Client: What surface does this nanobody cover on its target, the tetracycline repressor-like C-terminal domain-containing protein from Paenibacillus soyae?

Consultant: A largely helical face with hydrophobic side chains and polar edges. The structures, and every verdict on binding, come from computer prediction rather than measurement.

Client: The target is: MPQIESSMPRFHQPLQLARNTAVEADDGYLALREDAVAAHGRFAALIQSILDKGVDNGELQPDMGTEAVASFIVSSIEGGVMSSRLTQDNKHVEFVIQHIGLVLSAYKIRD

The starting binder, numbered sequentially rather than by an antibody scheme, is: EVQLVESGGGVVQPGGSLRLSCVASRISISLNVMAWYRQTPGNQRDWLATIFGGSLTLYADSVKGRFTVSRDNAKNTVYLQMNSLRPEDTALYYCRDNTNDYWGQGTLVTVSS

Here is the predicted structure of the unmutated complex.
Amino acid sequence: MPQIESSMPRFHQPLQLARNTAVEADDGYLALREDAVAAHGRFAALIQSILDKGVDNGELQPDMGTEAVASFIVSSIEGGVMSSRLTQDNKHVEFVIQHIGLVLSAYKIRD
Amino acid sequence: EVQLVESGGGVVQPGGSLRLSCVASRISISLNVMAWYRQTPGNQRDWLATIFGGSLTLYADSVKGRFTVSRDNAKNTVYLQMNSLRPEDTALYYCRDNTNDYWGQGTLVTVSS
Repeated sequence: MPQIESSMPRFHQPLQLARNTAVEADDGYLALREDAVAAHGRFAALIQSILDKGVDNGELQPDMGTEAVASFIVSSIEGGVMSSRLTQDNKHVEFVIQHIGLVLSAYKIRD
Repeated sequence: EVQLVESGGGVVQPGGSLRLSCVASRISISLNVMAWYRQTPGNQRDWLATIFGGSLTLYADSVKGRFTVSRDNAKNTVYLQMNSLRPEDTALYYCRDNTNDYWGQGTLVTVSS
């Protein structure tokens, strides 16, 4: 029985193949999704706690919206890592790191 | 005025370890995105590792498991612990503050038998 990844449909794969694969992977997909949601949530909370501490310490602007900025940082790191692994080129992680630095610079309290 | 100063480079045998330090002056780096790069002659600087806050670290695949980045905010310092060193790790190692876009001068690491 093909695994969902080994028989994963291309963008225009026939509907019959995709449906058979989806049915057999449904329970496995749900478990993987729940684990991924939990891991994402822990990562986002970690980033937000770093930013919240920066606000509490007077280093970051109190109205920056730490939840939103944390979400941006997490999404950017995940996307940069994925792109770097797909292309086998670390430049995508480097682009993300640079722009995270720029975003933080915009919210730092001067002096 | 603002300076990042790397130190701790030297000559080491394959399989050995070194700890690099990057001390910042005239800026606080406590919330900055800090990174380590290395460069061999004739090549661009290669990203190795990044640290944000006390606990978020990212590594290039080539050094993951062998290198560890850390920081000590009381000393305004970032570290790179390098273990299981190989001849291909021979390079000039740079610290970078990605938040303020400053570079250090580099410290040389030579891994040879």

What is your best estimate for the binder substitutions Asn32 to Gln and Asn98 to Leu?

Consultant: They weaken binding, by this estimate. Asn32 in CDR1 hydrogen-bonds to target Lys108, and Asn98 in CDR3 rests against target Ile97. The variant cannot be placed reliably, so neither substitution can be singled out. The start remains the working design.

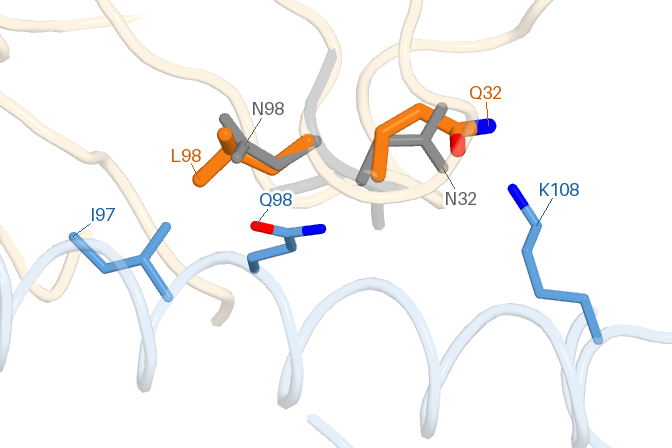
Asn98 to Leu and Asn32 to Gln, overlaid on the earlier pose near target Ile97, Gln98 and Lys108, with old side chains gray, new ones orange and target residues blue. Throughout, dashed lines are the polar contacts of just the one model drawn; the text counts only contacts that most of the models share.

Client: Do Gly53 to Asn and Ser55 to Tyr improve or worsen binding?

Consultant: They worsen predicted binding greatly. Both CDR2 positions graze target Ile50, and Ser55 also brushes Leu46. The larger residues may not fit, though the variant has no dependable pose to show that.

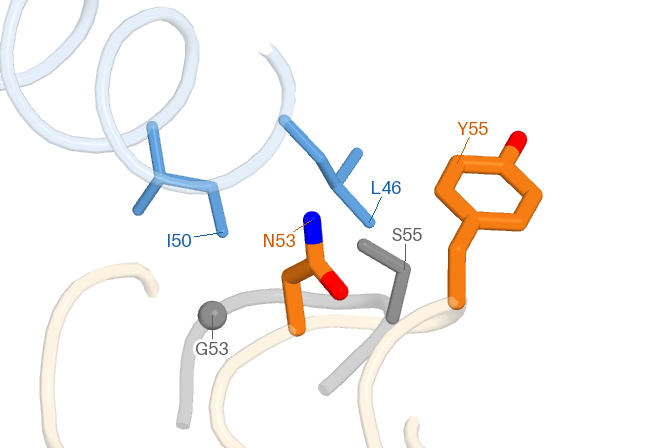
Ser55 to Tyr and Gly53 to Asn beside target Leu46 and Ile50.

Client: Should I prioritize Phe52 to Leu with Leu58 to Gln?

Consultant: No, predicted binding falls steeply. In CDR2, Phe52 lies against target Ile47, Ile50 and Leu104, and Leu58 against Ile97. The new placement is uncertain, but losing the ring or putting an amide against a hydrophobic surface could be costly.

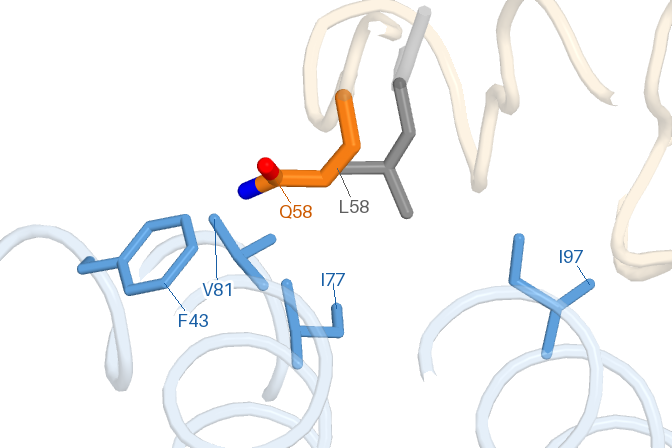
Leu58 to Gln near target Phe43, Ile77, Val81 and Ile97.

Client: Characterise Ser28 to Tyr, Leu31 to Asn and Asn32 to Gln together.

Consultant: Very unfavourable in the prediction. Ser28 skims target Glu59 and Lys108, while Leu31 leans on Glu59 and Leu60. No trustworthy pose emerges. Asn31 gives up hydrophobic surface, and Gln32 may disturb the bond to target Lys108.

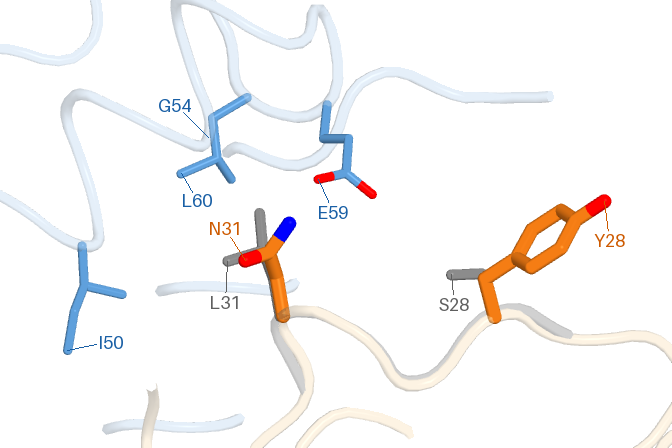
Leu31 to Asn and Ser28 to Tyr, overlaid on the earlier pose near target Ile50, Gly54, Glu59 and Leu60.

Client: What is your estimate for Leu31 to Ile and Leu58 to Ile?

Consultant: They strengthen binding, by this estimate. Ile31 keeps target Glu59 and Leu60 and adds Lys108. Ile58 keeps target Ile97 and adds Ile77. Moving the branch point apparently broadens contact while preserving hydrophobicity. Both enter the working design.

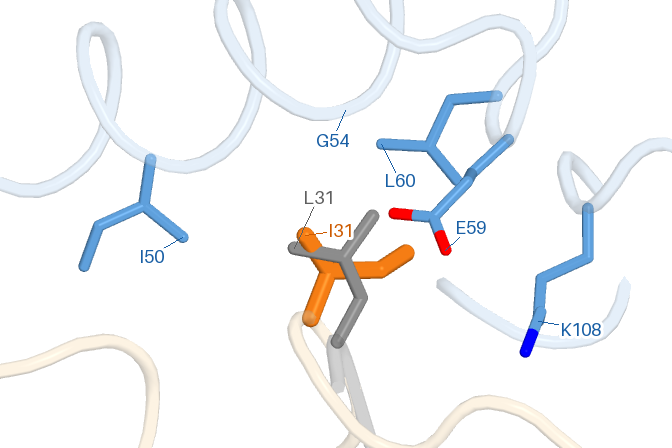
Leu31 to Ile near target Glu59, Leu60 and Lys108.

Client: Do Asn98 to His and Thr99 to Val help or hurt?

Consultant: They improve predicted binding, and both are carried forward. Asn98 only skims the target around Ile97 in the working design, whereas His98 settles against that residue. Val99 retains threonine's contacts with target Leu104 and Ser105, and a methyl replacing the hydroxyl plausibly suits the leucine. The gain comes despite binder Val33 losing contact with target Gly101.

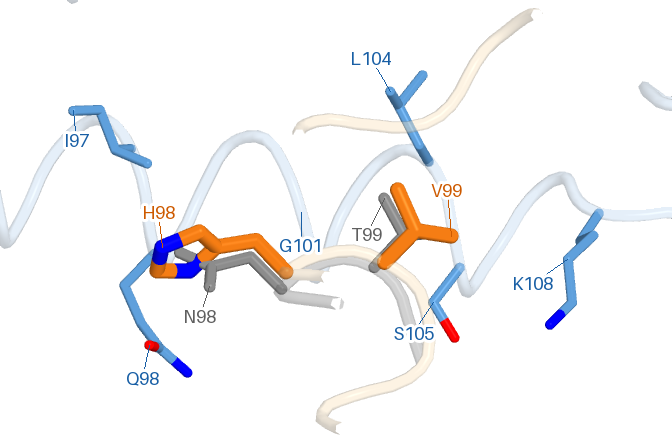
Thr99 to Val and Asn98 to His near target Ile97, Leu104 and Ser105.

Client: Is Phe52 to Val with Arg96 to Leu worth prioritizing?

Consultant: No, expected binding drops sharply. Phe52 spans target Ile47, Ile50 and Leu104, but Val52 merely brushes Ile50, and the binder shifts. Valine may be too short. Position 96 in CDR3 has no consistent target contact either way, though it could matter indirectly.

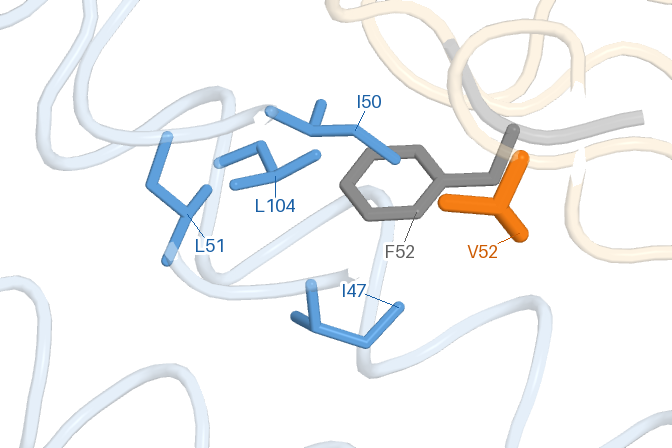
Phe52 to Val near target Ile47, Ile50, Leu51 and Leu104.

Client: How would you characterise Gly53 to Ala, Arg96 to Phe and Val99 to Ala?

Consultant: Strongly unfavourable, as modelled, with no reliable placement. Ala99 has less surface to offer target Leu104 and Ser105 than valine does. Gly53, which grazes target Ile50, may need its small size or flexibility. Arg96 has no lasting contact to lose, and the three effects cannot be separated.

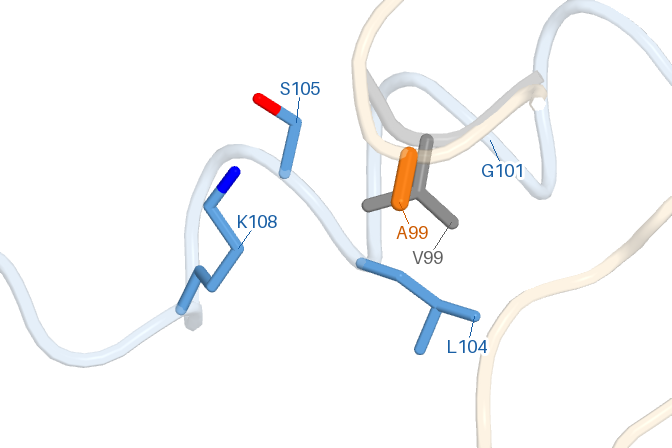
Val99 to Ala, overlaid on the earlier pose near target Gly101, Leu104, Ser105 and Lys108.

Client: Your best estimate for Thr57 to Ser and Val99 to Phe?

Consultant: They weaken binding considerably, by this estimate. Unlike Thr57 at this stage, Ser57 in CDR2 hydrogen-bonds to the backbone of target Glu5. Phe99 keeps target Leu104 and Ser105 and adds Lys108, while binder His98 gains target Gln98. These added contacts do not explain the decline.

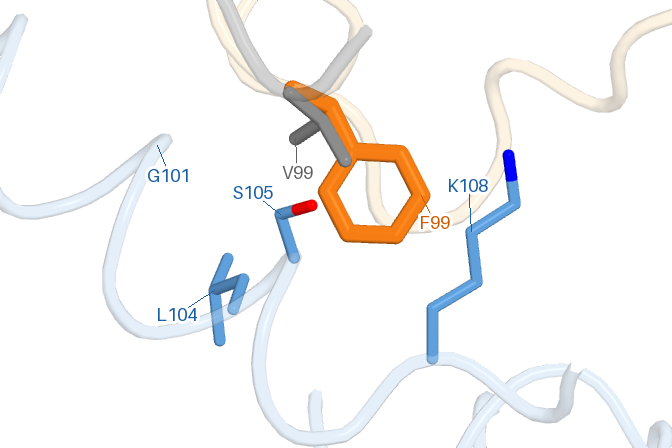
Val99 to Phe near target Leu104, Ser105 and Lys108.

Client: Do Ser30 to Leu, Ile31 to Trp and Ser55 to Val improve or worsen binding?

Consultant: They improve it in the prediction, and all join the working design. Leu30 trades serine's hydrogen bond to target Glu59 for contact with Lys53. Where Ile31 now rests only on target Glu59, Trp31 hydrogen-bonds to it and also covers Leu60, Leu104 and Lys108. A broad ring bearing an NH donor seems well matched to this mixed patch. Val55 firms up a faint contact with target Leu46, although binder Leu56 loses target Ile47.

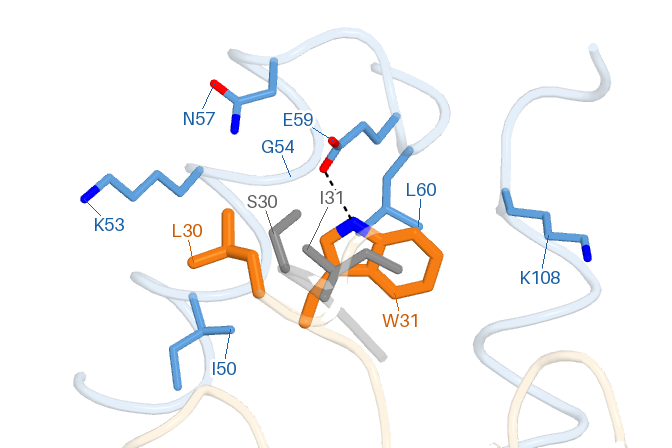
Ile31 to Trp and Ser30 to Leu near target Lys53, Glu59, Leu60 and Lys108.

Client: Should I prioritize Ser28 to Gly and Val99 to Leu?

Consultant: No, computed binding falls a long way. Ser28 now hydrogen-bonds to target Glu59, and glycine loses that contact. Leu99 still meets target Leu104 and Ser105 but lacks Val99's backbone hydrogen bond to Ser105. The pose moves, and either loss could contribute.

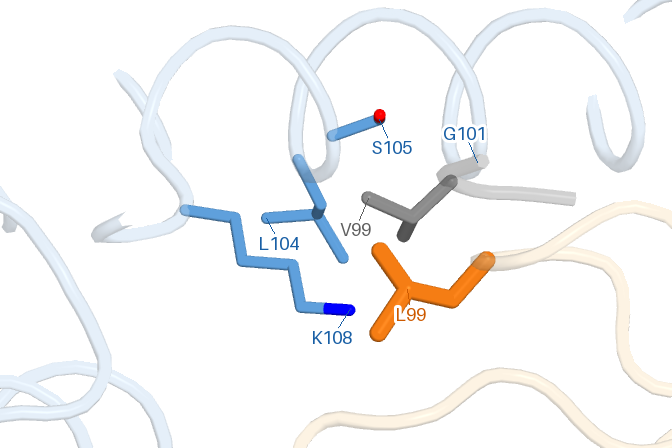
Val99 to Leu near target Gly101, Leu104 and Ser105.

Client: Characterise Val33 to Ile with Leu56 to Lys.

Consultant: Roughly neutral for predicted binding. Ile33 in CDR1 turns glancing contacts with target Ile97 and Ile100 into firmer ones. Lys56 keeps target Phe43 and adds Ile77, presumably through its hydrocarbon stem. Binder Phe52 exchanges target Ile50 for Ile73, while binder Val55 picks up Ile50. With no clear gain, neither substitution is kept.

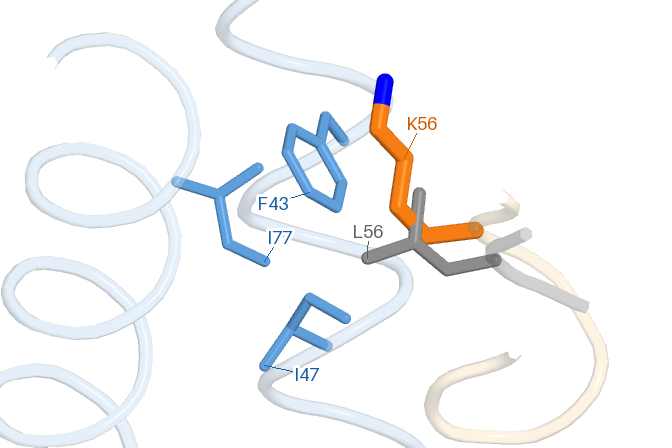
Leu56 to Lys near target Phe43, Ile47 and Ile77.

Client: What do you estimate for Phe52 to Ile and Ile58 to Leu?

Consultant: They strengthen binding, by this estimate, and both are adopted. Ile52 leaves phenylalanine's partners, target Ile47, Ile50 and Leu104, for Ile77. Restoring Leu58 extends its contacts from target Ile77 to Ile4 and Ile97 as well, and binder Leu30 gains target Ile50. So the ring is dispensable here. The earlier Leu52 and Val52 had different companion substitutions, so the benefit may depend on this pairing.

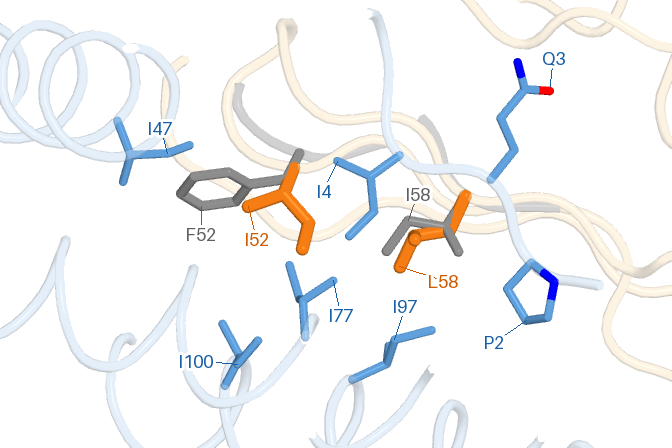
Ile58 to Leu and Phe52 to Ile near target Ile4, Ile47, Ile77 and Ile97.

Client: Do Leu30 to Pro, Trp31 to Gln and Leu56 to Asp help or hurt?

Consultant: They worsen predicted binding severely, leaving the pose unresolved. They remove Leu30 from target Ile50 and Lys53, the tryptophan from the patch around target Glu59, and Leu56 from target Phe43 and Ile47. Proline constrains the loop, and aspartate's short, charged side chain probably suits that last hydrophobic pair poorly.

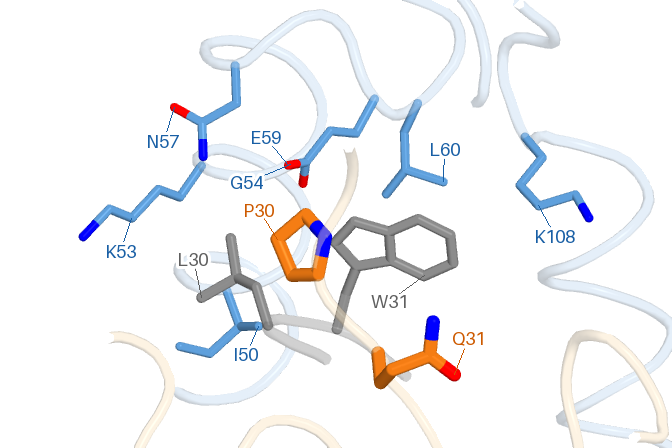
Trp31 to Gln and Leu30 to Pro, overlaid on the earlier pose near target Ile50, Lys53, Glu59 and Leu60.

Client: Would you prioritize Trp31 to Phe with His98 to Gly?

Consultant: No, modelled binding falls heavily. Phe31 cannot donate tryptophan's hydrogen bond to target Glu59, and it slides from Leu60, Leu104 and Lys108 toward Ile50, Lys53 and Gly54. Gly98 gives up target Ile97 and only grazes Gly101. As the binder shifts, its Ser28 loses the bond to target Glu59 and its Leu30 loses target Lys53.

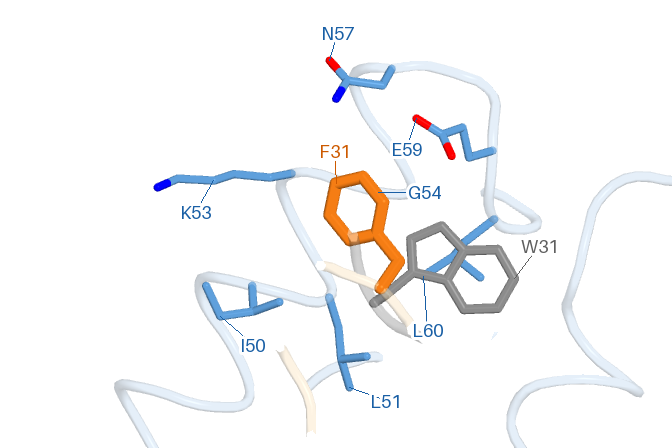
Trp31 to Phe near target Ile50, Lys53, Gly54, Glu59 and Leu60.

Client: How do you characterise Leu30 to Ile and Arg96 to Tyr?

Consultant: Unfavourable: predicted binding suffers. Leu30 nestles against target Ile50 and Lys53, whereas Ile30 just skims Ile50 and Asn57, suggesting that the branch point matters. Tyr96 also loses arginine's faint contact with target Gln98.

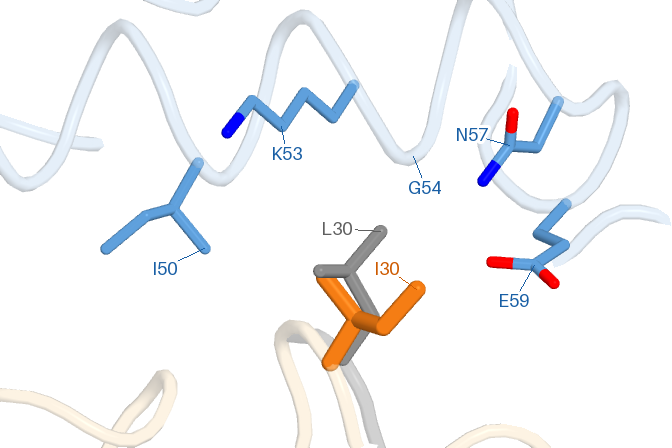
Leu30 to Ile near target Ile50, Lys53 and Asn57.

Client: And your estimate for Ser28 to Asp with Val33 to Pro?

Consultant: They weaken binding, by this estimate. Asp28 loses the hydrogen bond to target Glu59, which may repel it, and only brushes Lys108. Pro33 meets target Ile97 and Gly101 more firmly than valine, but the pose changes. Binder Leu30 loses target Ile50 and Lys53, and binder Trp31 exchanges target Leu104 for Ile50, Leu51 and Gly54.

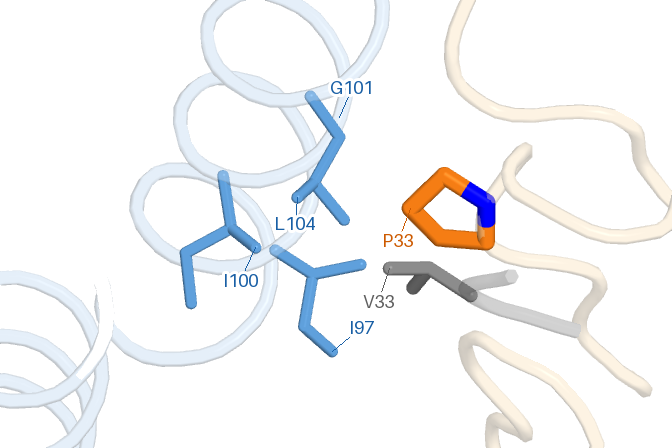
Val33 to Pro near target Ile97, Ile100, Gly101 and Leu104.

Client: Which design comes out best overall?

Consultant: The working design from round thirteen, with a confidently modelled interface and far better predicted binding than the start. Its new residues are Leu30, Trp31, Ile52, Val55, His98 and Val99. Its sequence is: EVQLVESGGGVVQPGGSLRLSCVASRISILWNVMAWYRQTPGNQRDWLATIIGGVLTLYADSVKGRFTVSRDNAKNTVYLQMNSLRPEDTALYYCRDHVNDYWGQGTLVTVSS

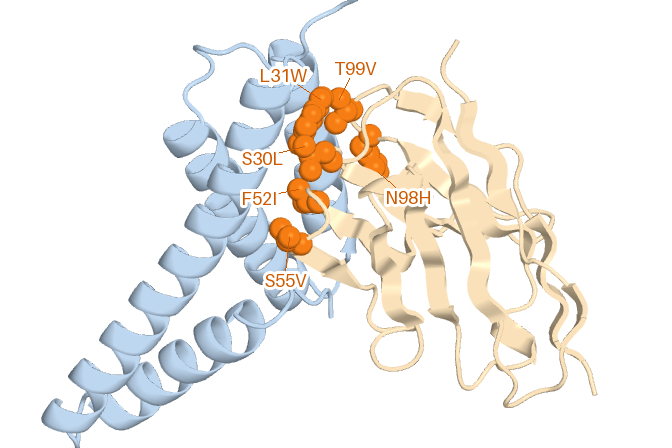
The final complex, with the target pale blue, the binder pale orange and side chains that differ from the start as orange spheres.

Client: What does this target want from a binder?

Consultant: The predictions favor hydrophobic coverage of its helices, edged with hydrogen bonds. In CDR1, that means Leu30 against target Ile50 and Lys53, a large ring with a donor at Trp31, and Ser28 sharing target Glu59 with it. In CDR2, they favor aliphatic Ile52, Val55, Leu56 and Leu58 over target Phe43, Leu46, Ile47, Ile50, Ile77 and Ile97. Binder Trp47, Thr50 and His98 also converge on target Ile97, while compact Val99 suits target Leu104 and Ser105. At the edges, binder Thr57 and Tyr59 pair with the backbone of target Glu5 and Gln3, and binder Asn100 bonds to target Lys108.

The predictions discourage replacing binder Ser28, Asn32, Gly53 or Arg96, putting amides at 31 or 58 or aspartate at 56, and shrinking or enlarging Val99. Every round combines substitutions, so these preferences are inferences, and additional contacts alone do not guarantee better predicted binding.